Q: What surface of the target, a bacterial DUF7684 domain-containing protein, does this antibody Fv cover?

Target: MQLLVPSVLTHYGAPYLGVRPIQMSYAQKVIIHSKSGANNTLEALVEQFISDGVRFVAVAGKDCALIEDIIDEIVVGDGSDNTRFILTSSHPGESLEEVIQFVRIVTQGTGEPQLVEL

Starting design: VH: QVQLVQSGAEVKKPGSSVKVSCKASGGVSDLDESGWVRQAPGQGLEWVGSVFPIINLVNYARKFQGRVTITADKSSNIAYMELTSLRFEDTAVYYCARALPNNGEASTNYKQNYFEVWGQGTTVTVSS VL: QSALTQPPSASGSPGQSVTISCTGTYNDVSGRYPVSWYQQHAGKVPKLMIFENSKRPSGVPDRFSGSKSGNTASLTVSGLQAEDEADYYCSSLGEHGLTRVFGGGTKLTVL

This is the structural model for those sequences.
């Protein structure tokens, strides 16, 4: 019997009264599955990962190596903030199931990986 | 100038554990990556793992996952590597090494790091 | 199998140039990530010679140069001198950009 509650961290972070949807915090380990490749939403996404305390991001699918490089650049920013740190990996040619199994054994961060699609 | 001094040689039996220390002195920083690299007799260099003390991040080579623990004590500037369930093939010189921050500042893209400073090495011999 | 492949040996006479190659076995190893080179004399600790593919630390002579093209990095030692006789290791990131890897090493002999 599977007793494990999904390890997706939840965070009620909406700053405004009643008119905005409830925001959920990202899990400490995230898998970006890129179906369409990099797009202009990536910077906002990575800033949210940093704000939510994401520790590890794996990238799979289309342009995953390029997307990983972009994430690393966003995390570094201008280099002045040493608290900004996310460990990243890219998985060219691997199936999503292979990446999930890989991320489950990663020790940087706790809980089950959360899937995010691009 | 950063200097790294390691603990002395160890002779261990198979199945036991070893803990090697690495004390840093001179311009040290919590921003440094503290890495461990080993070299078996007559063999090449092999990365074991690294720790980034400021963010409590540890990263290990896959073959050592589950047998190695790398830690750092920021107050004493000592890094440690403990290897358990020792085997004959773990006989090697174990080096600590430091990747210093770019321009002495902030956030590190660890993928750009390189080991600039090395300790003298600690010989670990696994023998019955 | 190492993720970075180097020839096991190289040689040259004093004054000549020798190039040591370092070729990645994964798409995102030496092709995407910076390569560094380390020199190790017999019985000594490794010393950084090249970082970020082609940069020299202070104190490394300019006869040591590095380059990278595609999935292959190169270390060139020009004006070869007797003291250049050593083992040379390339290093970069390997599996998925997470682990550090070293090439198998190249023993450089000065004839």

A: It covers a hydrophobic patch around Phe56, Phe85, Leu87 and Phe102, beside a helix bearing acidic Glu68, Asp69 and Asp72. Binder residues carry H: or L: for the heavy or light chain, target residues have no prefix, and each chain is numbered sequentially. All structures and binding effects here are computed, not measured.

Q: What comes of H:Leu31 to Val, H:Lys111 to His and L:Leu98 to Pro?

A: H:Leu31 touches Asn82, H:Lys111 forms salt bridges with Glu68 and Asp72, and L:Leu98 nestles against Phe56, Leu87, Ser89 and Phe102. Predicted binding is greatly reduced. No reliable pose emerges, perhaps because charge pairing and hydrophobic packing suffer together.

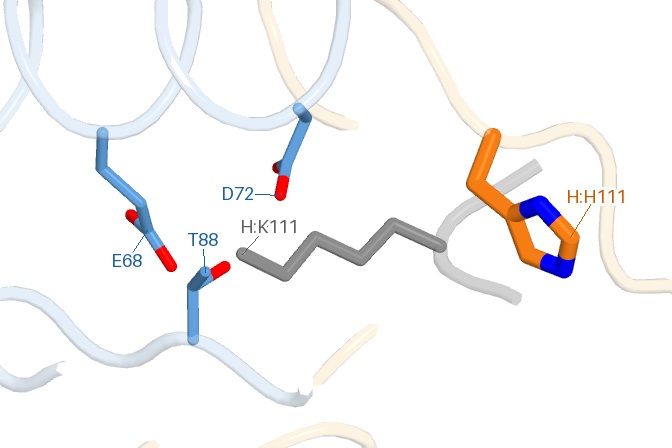
H:Lys111 to His, overlaid on the earlier pose near Glu68, Asp72 and Thr88, with the old side chain gray, the new orange and target residues blue. Throughout, dashed lines are the polar contacts of just the one model drawn; the discussion ignores those that don't recur across predictions.

Q: And H:Pro101 to Phe, H:Ser107 to Val and H:Thr108 to Ala?

A: The proline has no steady contact, while the others graze Val76. Predicted affinity increases, and this becomes the working design. H:Val107 packs against Asn82 and Phe85 and hydrogen-bonds to Asn82 through its backbone, H:Ala108 meets Val76, and H:Phe101 brushes Asn82. Added nonpolar contact probably helps, though no substitution can be credited alone.

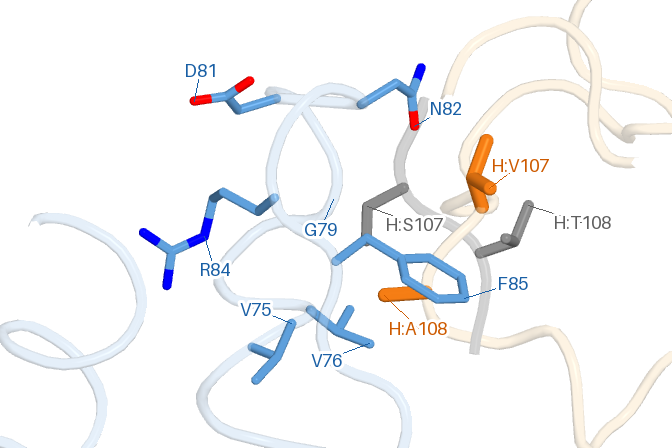
H:Thr108 to Ala and H:Ser107 to Val, near Val76, Asn82 and Phe85.

Q: What about H:Asn56 to Gln with H:Tyr110 to His?

A: H:Asn56 skims Arg55; H:Tyr110 lies against Phe85 and Leu87 and hydrogen-bonds to the Thr88 backbone. This scores below the working design. The glutamine only grazes Gln108 and the histidine Leu87, suggesting too little cover for the hydrophobic patch.

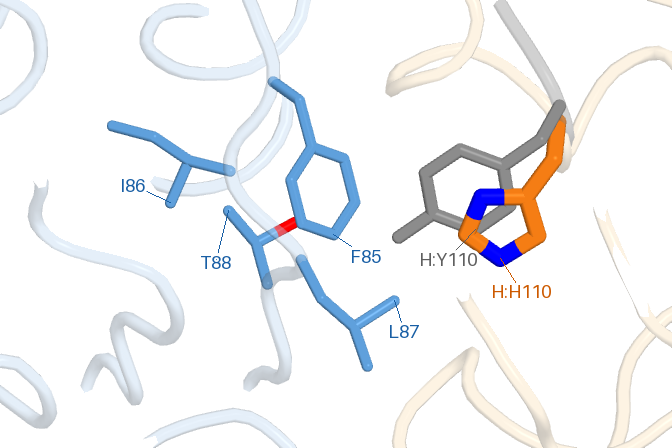
H:Tyr110 to His, near Phe85, Leu87 and Thr88.

Q: Suppose H:Tyr110 goes to Phe, L:Asp28 to Asn and L:Tyr33 to Trp?

A: L:Asp28 has no steady contact, and L:Tyr33 hydrogen-bonds to Glu68. Predicted affinity decreases. H:Phe110 loses the tyrosine's contacts, L:Asn28 gains none, and L:Trp33 scarcely reaches Glu68. Either aromatic replacement could be responsible.

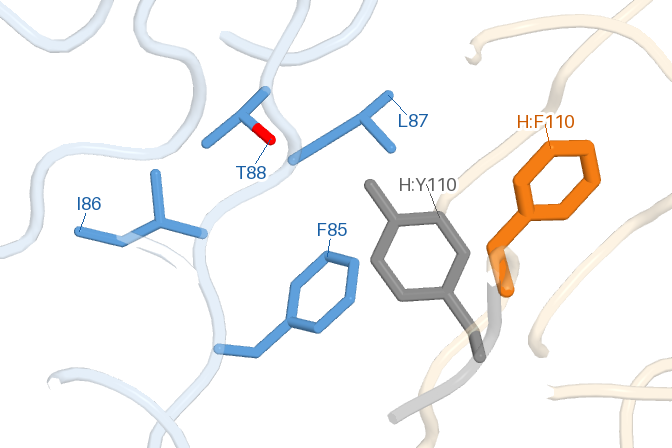
H:Tyr110 to Phe, near Phe85, Leu87 and Thr88.

Q: How do L:Glu95 to Thr and L:Gly97 to His fare?

A: The originals lightly touch Phe102 and Thr88, respectively. The design scores far below the working design, with no dependable pose. Such faint contacts explain little, though the loop may need glycine's flexibility.

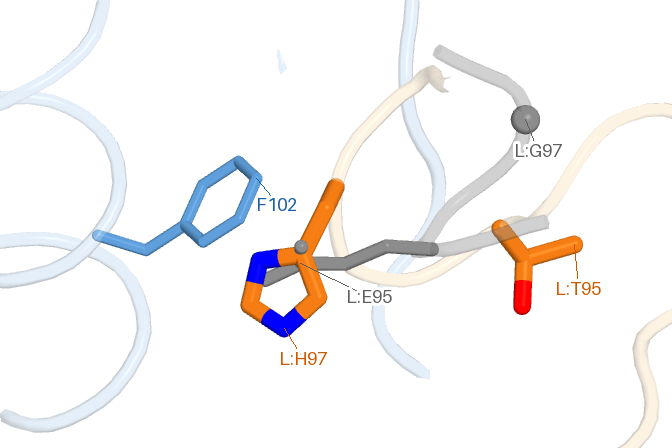
L:Gly97 to His and L:Glu95 to Thr, overlaid on the earlier pose near Phe102.

Q: And L:His96 to Glu alone?

A: The histidine rests against His91 and Phe102 and hydrogen-bonds to Glu94 and the Ser90 backbone. Predicted binding is sharply reduced, and the pose becomes uncertain. Glutamate probably forfeits that close fit while bringing negative charge near Glu94.

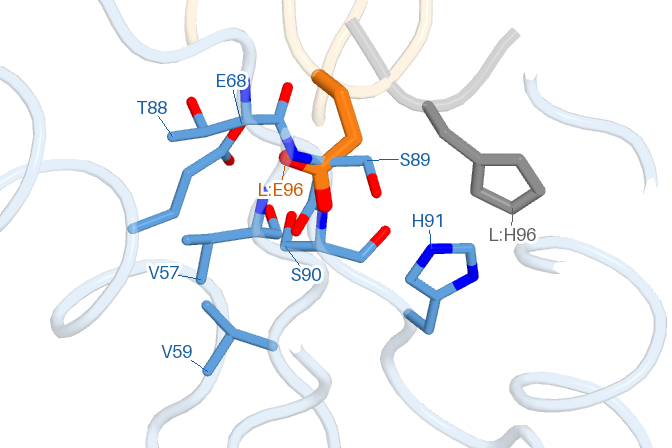
L:His96 to Glu, overlaid on the earlier pose near Glu68, Ser90 and His91.

Q: What about H:Ala106 to Gly, H:Tyr110 to Leu and L:Asp28 to Tyr?

A: H:Ala106 touches Val76 and Gly79, H:Tyr110 spans Phe85 and Leu87, and L:Asp28 has no steady partner. Predicted affinity decreases. H:Leu110 keeps only Phe85 and the other two make no lasting contact, so thinner packing is a plausible cause.

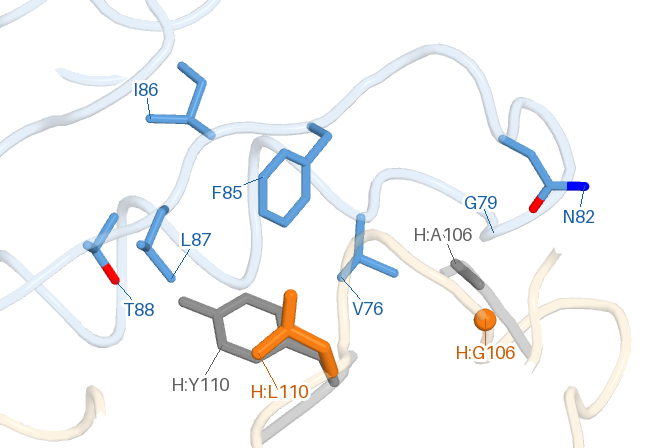
H:Tyr110 to Leu and H:Ala106 to Gly, near Val76, Phe85 and Leu87.

Q: What follows from H:Ile55 to Asp with L:Leu98 to Phe?

A: H:Ile55 leans on Phe85, and L:Leu98 sits in the hydrophobic patch. Predicted affinity decreases steeply. The aspartate just brushes Arg55, while the phenylalanine trades Leu87 and Ser89 for Val106 and Gln108. Charge at one site and bulk at the other may both fit poorly.

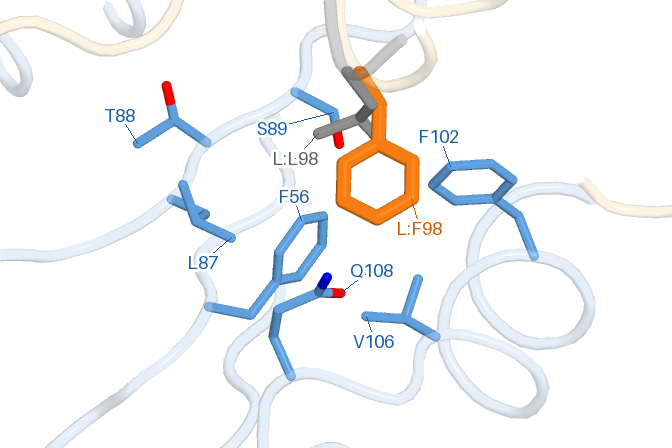
L:Leu98 to Phe, near Phe56, Leu87, Phe102 and Val106.

Q: And H:Asn109 to Ser with H:Tyr110 to Phe?

A: H:Asn109 grazes Val76, and H:Tyr110 covers Phe85 and Leu87. The pair scores below the working design. Neither replacement holds a contact, and H:Val107 and H:Ala108 lose packing too, suggesting a looser loop.

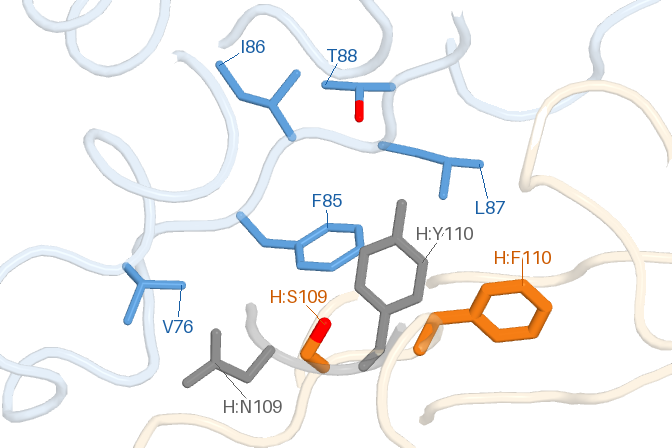
H:Tyr110 to Phe and H:Asn109 to Ser, near Val76, Phe85 and Leu87.

Q: What about H:Ala99 to Thr with H:Tyr110 to Arg?

A: H:Ala99 has no steady contact, while H:Tyr110 has its packing and Thr88 hydrogen bond. Predicted binding is greatly improved, making this the working design. H:Thr99 stays off the target. Arginine lacks the hydrogen bond but, unlike the other replacements, packs against both Phe85 and Leu87, presumably through its long stem. The pose shifts, bringing H:Leu31 onto Phe85, H:Phe52 onto Leu87 and H:Ile54 onto Arg55. This rearrangement may explain the gain, though the two substitutions cannot be separated.

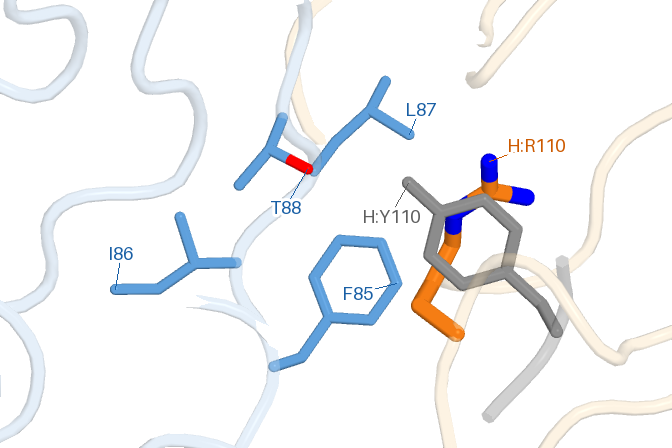
H:Tyr110 to Arg, near Phe85, Leu87 and Thr88.

Q: How does H:Leu57 to Met fare?

A: The leucine now sits among Phe56, Leu87, Val106 and Thr107. With methionine, predicted affinity decreases greatly. It meets Phe85, Leu87 and Gln108 instead, and the pose moves, undoing those three new contacts. Leucine's particular shape seems to hold the arrangement.

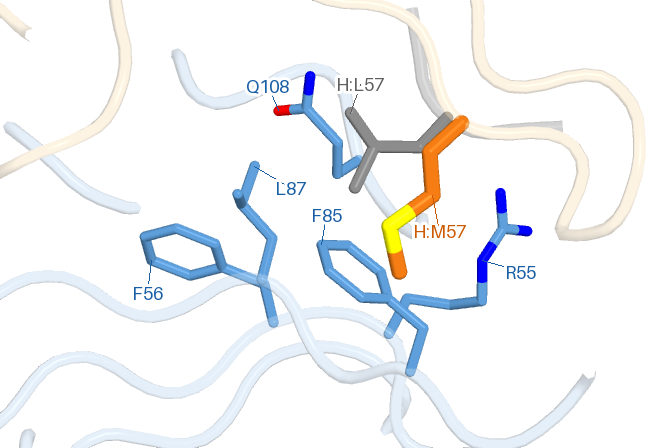
H:Leu57 to Met near Phe56, Phe85, Leu87 and Gln108, with the old binder overlaid on the new pose.

Q: And H:Val107 to Tyr with L:His96 to Tyr?

A: H:Val107 touches Asn82 and bonds backbone to backbone with Gly79; L:His96 hydrogen-bonds to Ser90, His91 and Glu94. Predicted binding is much reduced. H:Tyr107 makes only glancing contact, L:Tyr96 still packs but retains only the Glu94 bond, and the pose shifts. The larger rings may disrupt both backbone pairings.

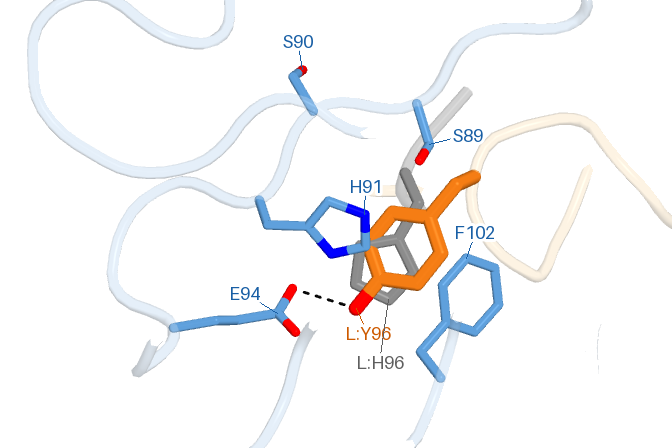
L:His96 to Tyr, near Ser90, His91, Glu94 and Phe102.

Q: What does H:Val58 to Ile do?

A: The valine's backbone hydrogen-bonds to that of Val106. Isoleucine scores far below it. The bond disappears, leaving faint contact with Thr107 and Gln108 in an altered pose. Even one extra carbon apparently hinders the backbones' approach.

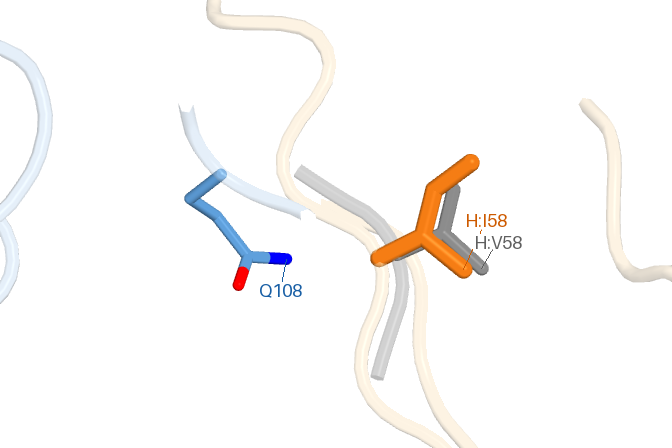
H:Val58 to Ile near Gln108, with the old binder overlaid on the new pose.

Q: And H:Leu31 to Ala?

A: The leucine lies against Phe85. Predicted binding is improved, and the substitution joins the working design. Alanine touches the same ring, so the contacts leave the gain unexplained.

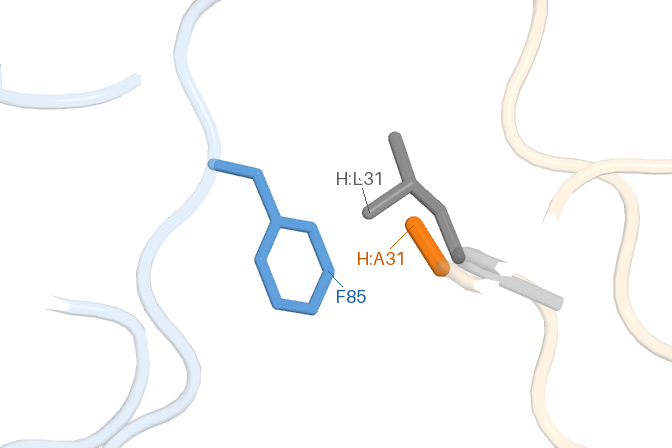
H:Leu31 to Ala, beside Phe85.

Q: What about H:Asn102 to Gln with L:Leu98 to Tyr?

A: H:Asn102 brushes Asn82, and L:Leu98 still contacts Phe56, Leu87, Ser89 and Phe102. Predicted affinity decreases sharply, and no trustworthy pose remains. The site may need leucine's shape, although every replacement there comes with other substitutions.

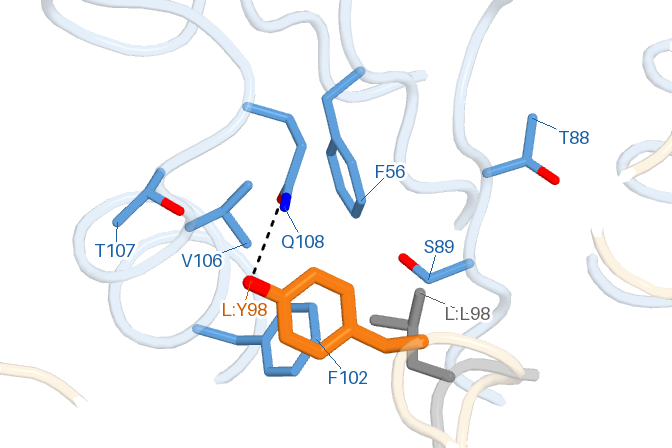
L:Leu98 to Tyr, near Phe56, Ser89 and Phe102.

Q: And H:Ile55 to Val, H:Asn56 to Ser and H:Leu57 to Val?

A: H:Ile55 touches Gln28, Arg55 and Thr110, H:Asn56 hydrogen-bonds to the Gln108 backbone, and H:Leu57 reaches Phe56 and Val106. This scores far below the working design. The pose shifts, both valines land on Phe85, and the serine loses contact. Shorter side chains probably cannot reach the former partners.

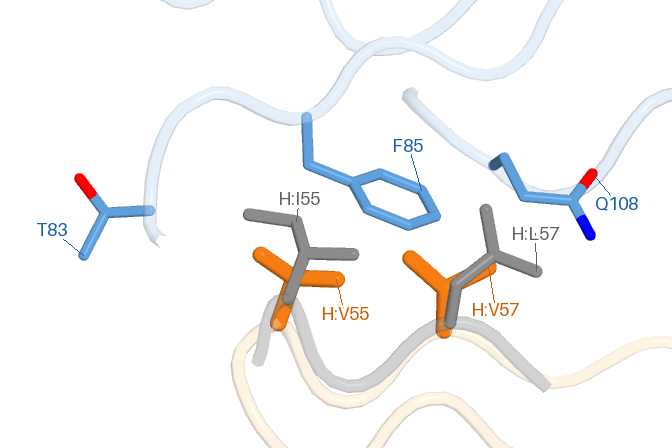
H:Leu57 to Val and H:Ile55 to Val near Phe85 and Gln108, with the old binder overlaid on the new pose.

Q: Which design is best overall?

A: The one carrying H:Ala31, H:Thr99, H:Phe101, H:Val107, H:Ala108 and H:Arg110. It scores far above the start, with a confidently predicted interface.

Final design: VH: QVQLVQSGAEVKKPGSSVKVSCKASGGVSDADESGWVRQAPGQGLEWVGSVFPIINLVNYARKFQGRVTITADKSSNIAYMELTSLRFEDTAVYYCARTLFNNGEAVANRKQNYFEVWGQGTTVTVSS VL: QSALTQPPSASGSPGQSVTISCTGTYNDVSGRYPVSWYQQHAGKVPKLMIFENSKRPSGVPDRFSGSKSGNTASLTVSGLQAEDEADYYCSSLGEHGLTRVFGGGTKLTVL

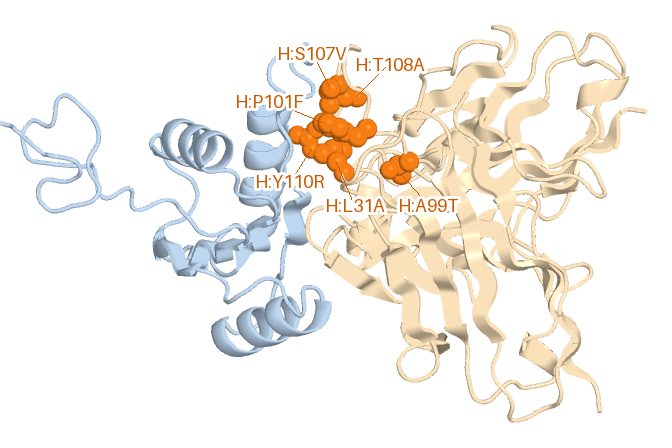
The final complex, with the target pale blue, the binder pale orange and side chains differing from the start as orange spheres.

Q: What does this target want from a binder?

A: The predictions favor closely fitted nonpolar side chains over the hydrophobic patch: H:Leu57 and L:Leu98 against Phe56 and Leu87, H:Phe52 on Leu87, and H:Ala31, H:Ile54 and H:Phe101 around Phe85. Alongside, H:Ile55 packs against Arg55, H:Asn56 bonds to Gln108, and H:Val58 pairs with the Val106 backbone.

The acidic helix suits positive H:Lys111 and L:Arg32, with L:Tyr33 as a hydrogen-bond donor, while L:His96 links Ser90, His91 and Glu94. H:Arg110 and H:Thr99 are favored as a pair, though neither is among the final design's main contacts.

The predictions argue against acid at L:96 and even conservative substitutions at H:57 or H:58. Less certainly, they disfavor larger rings at L:96 or L:98 and shorter side chains across H:55 to H:57.